Client: The target is a glutaredoxin domain-containing protein from Vitis: MKCGITLTLFVLTASLCLPSSAAADHSSSDAAADFVKKTISSHKIAIFSKSYCPYCKRAKAVFKELNQVPYVVELDQREDGWNIQDALSGMVGRRTVPQVFINGKHIGGSDDTVEAYQSGDLAKLLGIAEEDSDDL

The starting minibinder, of 85 residues, is: SRERLREFERELERALEQGDVRGLKQFYYRMRQRPLTPERRQRFLRIMGRLVGLLEERQEGRGDERMFEQARREMFRFLRENPEL

Predicted complex (target, then binder):
Amino acid sequence: MKCGITLTLFVLTASLCLPSSAAADHSSSDAAADFVKKTISSHKIAIFSKSYCPYCKRAKAVFKELNQVPYVVELDQREDGWNIQDALSGMVGRRTVPQVFINGKHIGGSDDTVEAYQSGDLAKLLGIAEEDSDDL
Amino acid sequence: SRERLREFERELERALEQGDVRGLKQFYYRMRQRPLTPERRQRFLRIMGRLVGLLEERQEGRGDERMFEQARREMFRFLRENPEL
């Protein structure tokens, strides 16, 4: 009778090398993500900006026209600015500035802010719209 | 010293000519640990932040060449004004 069943244990192939290497970057990236979230939730108007950028200046000018004072984060003037930009880009899907938030809602960049201003939507979001042009 | 200054200038010029954003950021991190007054440190941060941002934007096809050249000139001027680095 056949009883010589050879041991074919080859399931020992290196099937799982899961080094826990992701832990090394958690502190700085987590801090940047937390800063972004806190900034957005803590301020009526938050703008992530670079001080030299004409698009950022345009977005700020919109709020000045509405007599609103945004909370501005100048990424180019912070030592952690690149970490913040990385975290922000992961949340909104693009690395460009400005990125504008109102009451926690992502408005978008400069063009989006200008468009929302010109349509009257920005004033409605800020609670400063007049009722004479309510469009139902 | 003058020799160190020339080394910094060559490193900076190489990174800018090659579009080496990572190298430019590494230059920034090394330089920020040098003994600078708070005023000079803030000015350095401002110029380098602009230069890095403008280089990144150039690589994404949104570059402003006039601003890039201005920031480049300001950075080299900063290095020459602070030879003790």
């Amino acid at each position: 009778m056949k009883c010589g069943i050879t041991l074919t244990l080859f399931v020992l192939t290196a099937s799982l090398c899961l080094p826990s290497s992701a832990a090394a970057d958690h502190s700085s990236s987590d801090a940047a993500a937390d800063f972004v979230k806190k900034t957005i939730s803590s301020h009526k108007i938050a703008i992530f900006s670079k001080s030299y950028c004409p698009y950022c200046k345009r977005a700020k000018a919109v709020f000045k026209e509405l007599n609103q004072v945004p909370y501005v984060v100048e990424l180019d003037q912070r030592e952690d600015g690149w970490n913040i930009q990385d975290a922000l880009s992961g949340m909104v899907g693009r690395r460009t500035v400005p990125q504008v938030f109102i009451n926690g809602k992502h408005i978008g960049g400069s063009d989006d802010t200008v468009e929302a201003y010109q349509s009257g939507d920005l004033a409605k979001l800020l609670g400063i719209a007049e009722e004479d042009s309510d469009d139902l | 010293s003058r020799e160190r200054l020339r080394e910094f200038e060559r490193e900076l010029e190489r990174a800018l000519e090659q579009g080496d954003v990572r190298g430019l950021k590494q230059f920034y991190y090394r330089m920020r640990q040098r003994p600078l007054t708070p005023e000079r440190r803030q000015r350095f941060l401002r110029i380098m932040g602009r230069l890095v941002g403008l280089l990144e934007e150039r690589q994404e096809g949104r570059g402003d060449e006039r601003m890039f050249e201005q920031a480049r000139r300001e950075m080299f001027r900063f290095l020459r004004e602070n030879p003790e680095l």

Where do they meet?

Consultant: Binder K25, Y28 and Y29 in helix 2 and V52 in helix 3 gather around W82, on a target helix. The other contacts are with target loops. Binder R32 and L45 meet target E79, binder R50, L54 and E57 meet target Y52, and binder E56 pairs with target R95. All structures and binding effects here are computed, and would need experiments to confirm them.

Client: What does R to L at binder position 41, in helix 3, do?

Consultant: This mutant is predicted to bind far more weakly than the start. R41 has no lasting target contact, yet with leucine the model cannot place the binder reliably. The contacts do not explain this, though a polar side chain may suit the neighborhood of the target's acidic E79.

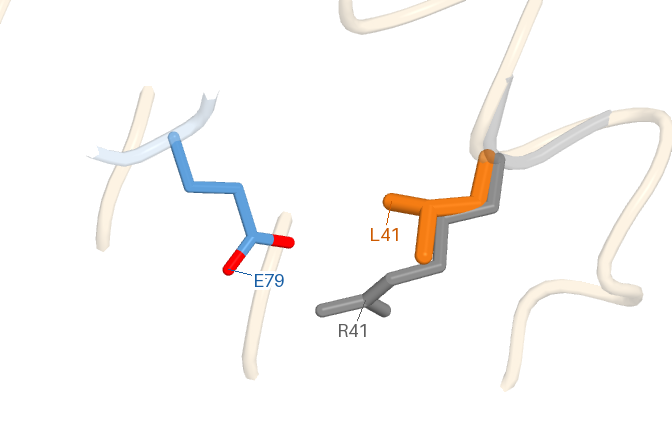
R to L at position 41 near target E79, with the old side chain gray, the new one orange and target residues blue. These views use one predicted model apiece and draw its polar contacts as dashes; only those that persist from model to model count as bonds in the text.

Client: What about K to F at position 25, E to Q at 56, R to Q at 62 and M to V at 67?

Consultant: Together they are expected to hurt badly. The original residues touch target W82, R95, T96 and P54, respectively, while the mutant has no dependable binding arrangement. Glutamine lacks the charge for E56's salt bridge to target R95, which may contribute, but the four effects cannot be separated.

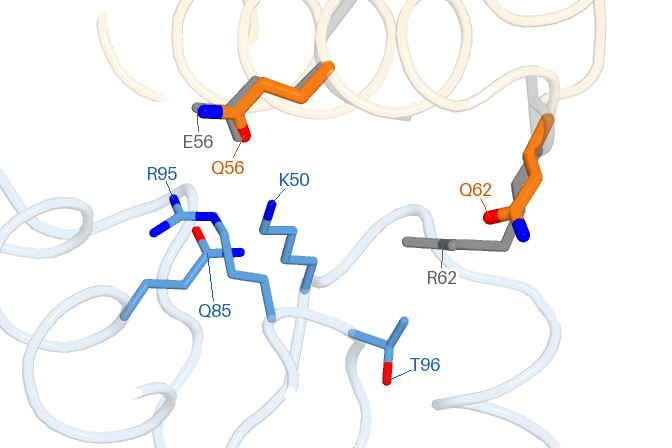
E to Q at position 56 and R to Q at 62, with target K50, Q85, R95 and T96.

Client: And Q to Y at position 42, in helix 3?

Consultant: It is much less likely to bind, by the model. Q42 makes no consistent contact with the target, and with the bulkier tyrosine the binder's placement becomes uncertain. The contacts offer no reason why.

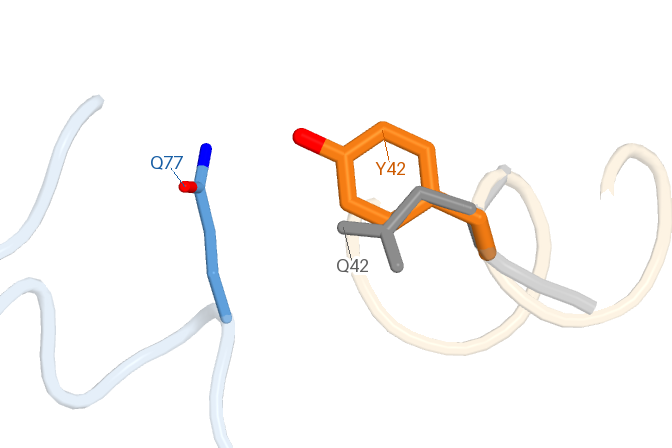
Q to Y at position 42, with target Q77.

Client: Suppose we combine V to H at position 52, E to L at 56, E to N at 60 and M to L at 67?

Consultant: That is predicted to impair binding severely. In the start, binder V52 rests against target W82, binder E56 pairs with target R95, binder E60 grazes that arginine, and binder M67 meets target P54. No clear complex emerges for the mutant. Removing two acids near an arginine and putting a polar ring beside tryptophan are both plausible costs.

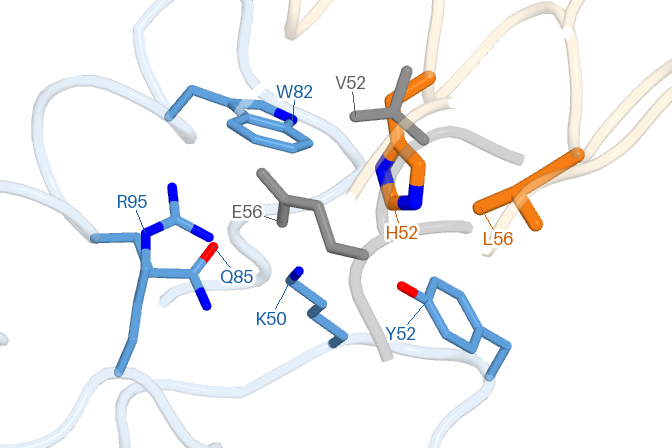
V to H at position 52 and E to L at 56, with target K50, Y52, W82, Q85 and R95.

Client: How do Y to F at position 28 and E to Y at 57 fare?

Consultant: The pair is predicted to bind much more weakly. Binder Y28 lies against target W82 and binder E57 hydrogen-bonds to target Y52; the mutant's contacts are too uncertain to describe. One change removes a hydroxyl and the other swaps an acid for a large ring, and either could be responsible.

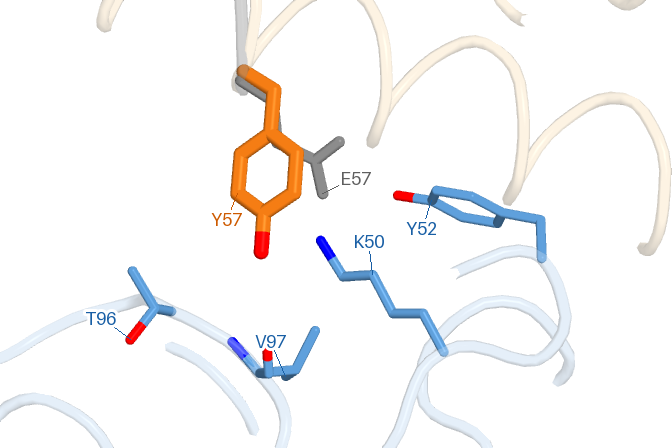
E to Y at position 57, with target K50, Y52, T96 and V97.

Client: What of K to S at position 25, Q to S at 42, E to H at 56 and R to Q at 62?

Consultant: These are expected to hurt greatly, leaving no well-defined complex. Q42 has no regular partner, but serine offers target W82 less surface than lysine does, histidine cannot replace an acid opposite target R95, and glutamine shortens the side chain beside target T96. Any of these might matter.

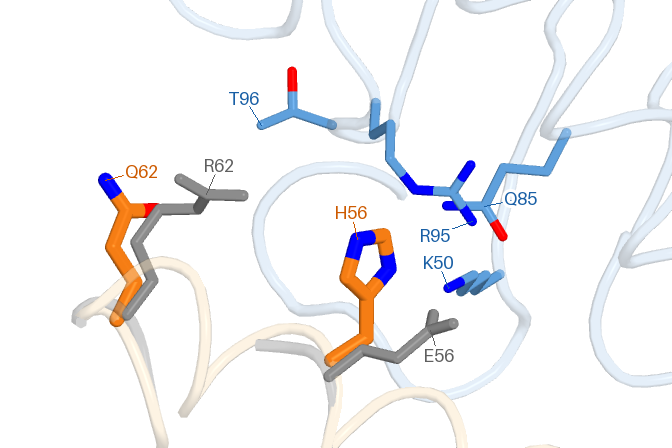
E to H at position 56 and R to Q at 62, with target K50, Q85, R95 and T96.

Client: And K to I at position 25 alone?

Consultant: By the model, binding becomes far less likely. K25 leans on target W82 while sitting near target R95, another positive charge. Isoleucine removes that possible repulsion, yet the binder has no settled position. Perhaps lysine's long, flexible chain fits against the ring in a way a branched one cannot.

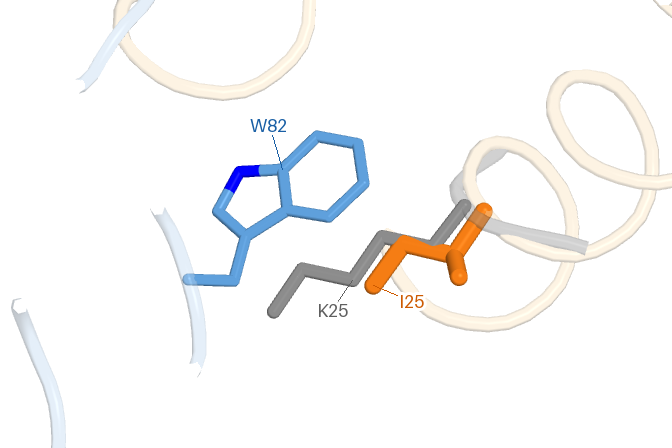
K to I at position 25, with target W82.

Client: What happens with K to L at position 25, L to V at 45, L to E at 54 and E to Q at 56?

Consultant: The mutant is predicted to bind far more weakly, so the start remains the running best. Besides altering the partners of target W82 and R95, it shortens the leucine against target Q77 and E79 and puts a charge where leucine meets target Y52. Lost nonpolar contact may contribute, though there is no trustworthy new arrangement to inspect.

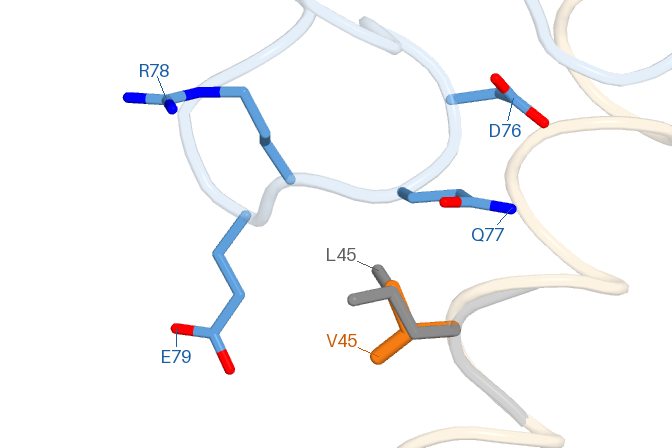
L to V at position 45, with target D76, Q77, R78 and E79.

Client: What about F to Y at position 8, in helix 1?

Consultant: This is predicted to improve binding, and Y8 is carried forward in the new running best. Neither residue keeps in contact with the target, so the interface does not explain the gain. The added hydroxyl might act through the binder's own fold.

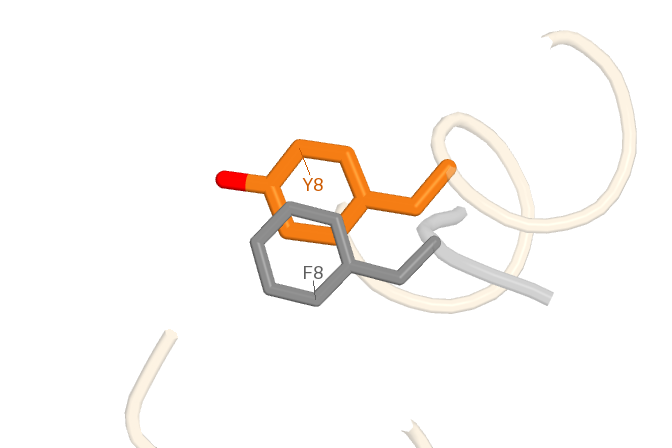
F to Y at position 8, with no target residue close enough to draw.

Client: On that background, how about L to M at position 45 and M to R at 67?

Consultant: They are expected to hurt considerably. In the running best, L45 nestles against target Q77, R78 and E79, and M67, in helix 4, against target P54. The mutant cannot be positioned with confidence. Methionine is more flexible than leucine and arginine brings charge to a nonpolar contact, so both are suspects.

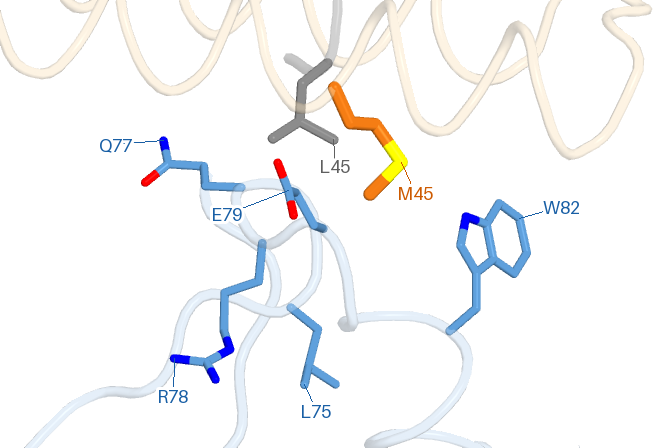
L to M at position 45, with target L75, Q77, R78, E79 and W82.

Client: And M to L at position 31, R to Q at 40, F to L at 44 and E to D at 57?

Consultant: This mutant is predicted to bind far more tightly, and all four changes join the running best. Position 31 in helix 2 and positions 40 and 44 in helix 3 have no persistent target contact before or after. Binder E57 has a salt bridge to target K50 and a hydrogen bond to target Y52, whereas the shorter D57 only brushes that tyrosine. These contacts do not account for the gain; a better fit between the binder's helices is one possibility.

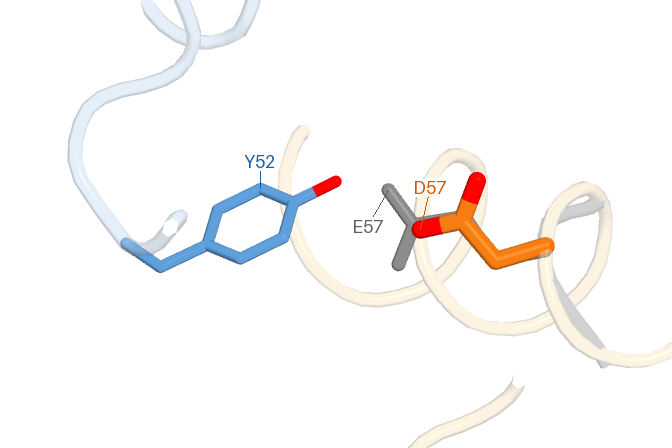
E to D at position 57, with target Y52.

Client: What comes of R to E at position 32, Q to F at 33, R to F at 41 and R to L at 62?

Consultant: They are predicted to impair binding sharply, with no reliable complex. Beforehand, R32 forms a salt bridge with target E79, R41 skims the same acid, R62 meets target T96, and Q33 has no stable partner. Reversing the charge at 32 would probably repel E79, although that change is not isolated.

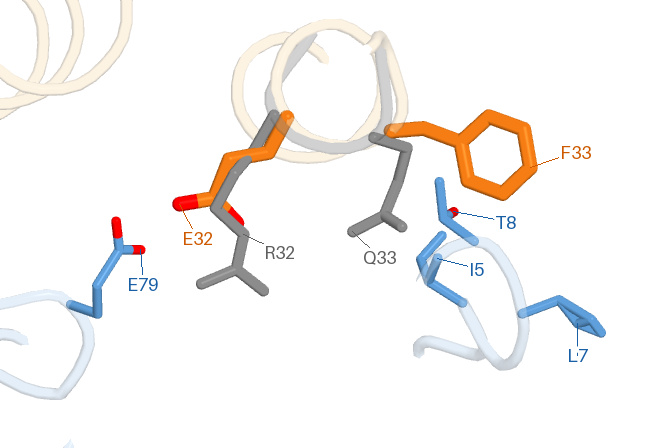
R to E at position 32 and Q to F at 33, with target I5, L7, T8 and E79.

Client: How does V to F at binder position 52 fare?

Consultant: It is predicted to bind much more weakly. Phenylalanine touches target W82 as valine does, but binder Y28 loses its contact with that ring, and binder K25 is no longer near target R95. The larger side chain seems to crowd the group around the tryptophan.

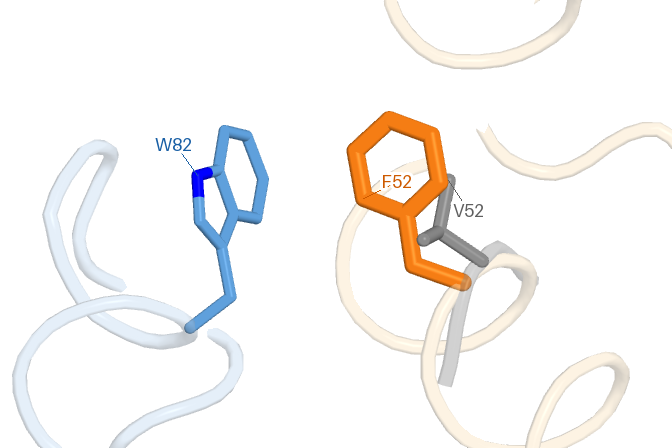
V to F at position 52, with target W82.

Client: What about R to H at position 41 and L to M at 54, both in helix 3?

Consultant: They are expected to help, and both enter the running best. H41 hydrogen-bonds to target E79, which arginine hardly reaches, while M54 keeps leucine's contact with target Y52. Binder Y28 also gains contact with target E79, and binder D57 a hydrogen bond to target Y52. The compact histidine may present its donor better to the acid, but neither change can take sole credit.

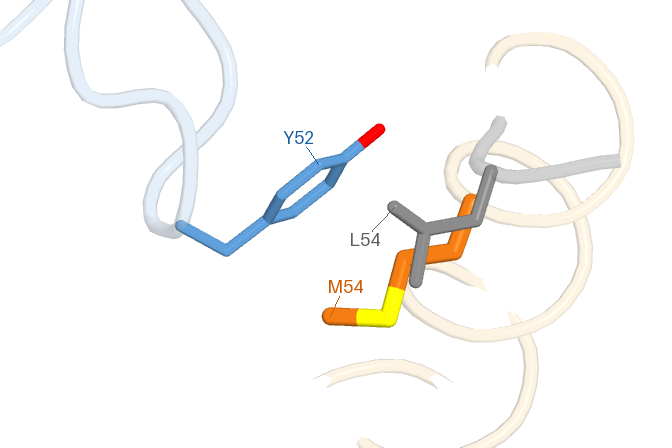
L to M at position 54, with target Y52.

Client: And M to Y at position 48, in helix 3, with M to L at 67?

Consultant: That mutant is far less likely to bind, by the model. M48 lightly touches target W82 and M67 now lightly touches target Y52, and neither replacement holds a contact. Binder K25 and Y28 also come away from W82, suggesting that changes at the margin can disturb the center of the interface.

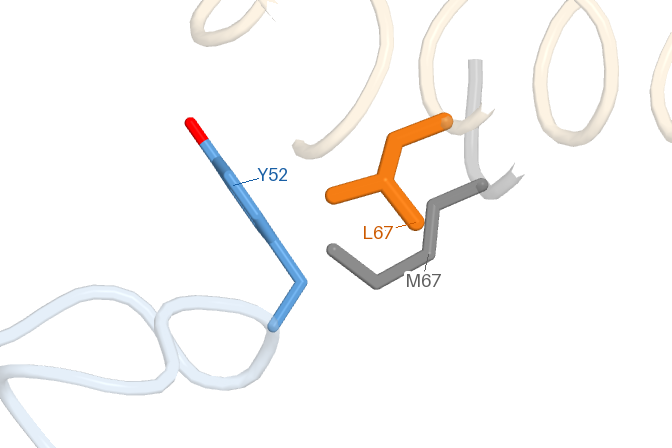
M to L at position 67, with target Y52.

Client: What does L to H at position 45 do?

Consultant: It is predicted to impair binding greatly. Leucine lies along target Q77, R78 and E79, whereas histidine leaves the binder without a convincing placement. Although these target residues have polar tips, their carbon stems may favor a nonpolar partner of leucine's shape.

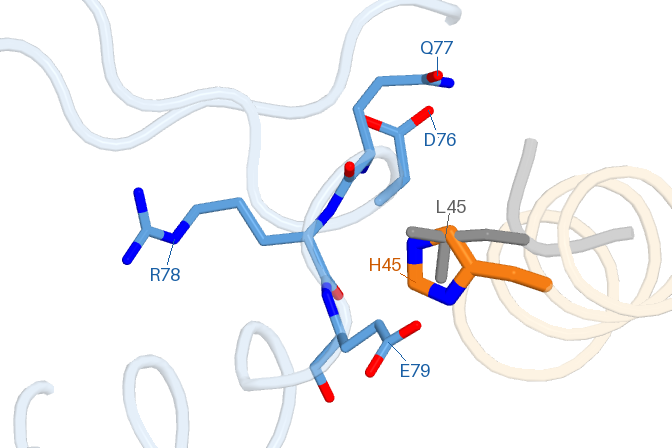
L to H at position 45, with target D76, Q77, R78 and E79.

Client: Suppose we take K to I at position 25, R to N at 32, E to L at 56 and R to A at 62?

Consultant: Expect that to hurt a great deal, according to the model. It removes the charges that pair with target E79 and R95, alters a contact with target W82 and trims a side chain that just reaches target T96. No definite complex remains. Losing both salt bridges is plausibly costly, but isoleucine at 25 is already unfavorable alone in the starting design.

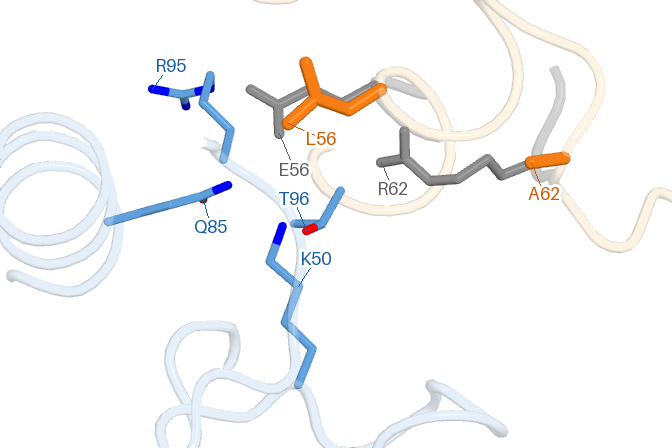
R to A at position 62 and E to L at 56, with target K50, Q85, R95 and T96.

Client: How about Y to H at position 29, H to R at 41, G to N at 49 and M to F at 67?

Consultant: The mutant is predicted to bind far more weakly. Where G49 in helix 3 scarcely meets target D76, asparagine contacts target D76 and W82, hydrogen-bonding to the former's backbone and to the latter. However, H29 retains little of tyrosine's contact with W82, R41 gives up the hydrogen bond to target E79, and F67 loses a faint contact with target Y52. Binder Y28 also stops resting on E79, and binder D57 loses its bond to Y52. The losses apparently outweigh the new bonds.

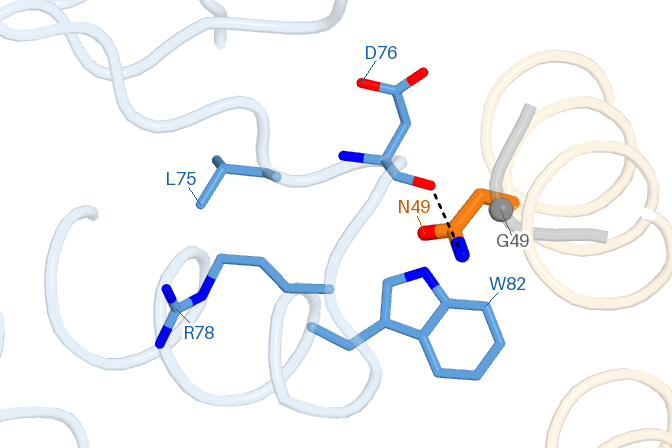
G to N at position 49, with target L75, D76, R78 and W82.

Client: Which design comes out best overall?

Consultant: The one carrying Y8, L31, Q40, H41, L44, M54 and D57. It is predicted to bind far more tightly than the start, with a confidently modelled interface: SRERLREYERELERALEQGDVRGLKQFYYRLRQRPLTPEQHQRLLRIMGRLVGMLEDRQEGRGDERMFEQARREMFRFLRENPEL

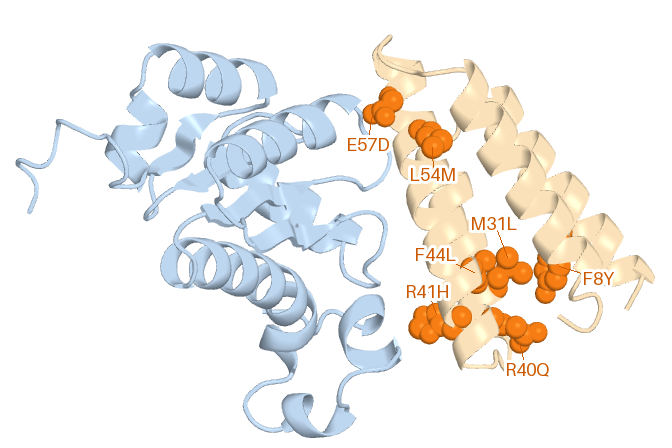
The whole final complex, with the target pale blue, the binder pale orange and side chains that differ from the start as orange spheres.

Client: So what does this target want from a binder?

Consultant: The predictions favor surrounding target W82 with a long lysine at binder position 25, aromatic rings at 28 and 29, and a small nonpolar valine at 52. For target E79, they favor a positive charge at 32 and hydrogen-bond donors at 28 and 41, with leucine at 45 lying along the same loop. Target Y52 is met by the long side chains of binder R50 and M54 and a hydrogen bond from D57, while target R95 pairs with an acid at 56. Positions away from the interface also appear to matter, for reasons the contacts leave open.

The clearest things to avoid, judging by predictions for single changes, are isoleucine at 25, leucine at 41, tyrosine at 42, histidine at 45 and phenylalanine at 52. The predictions also disfavor giving up the salt bridges at 32 and 56, though that evidence comes only from combined changes.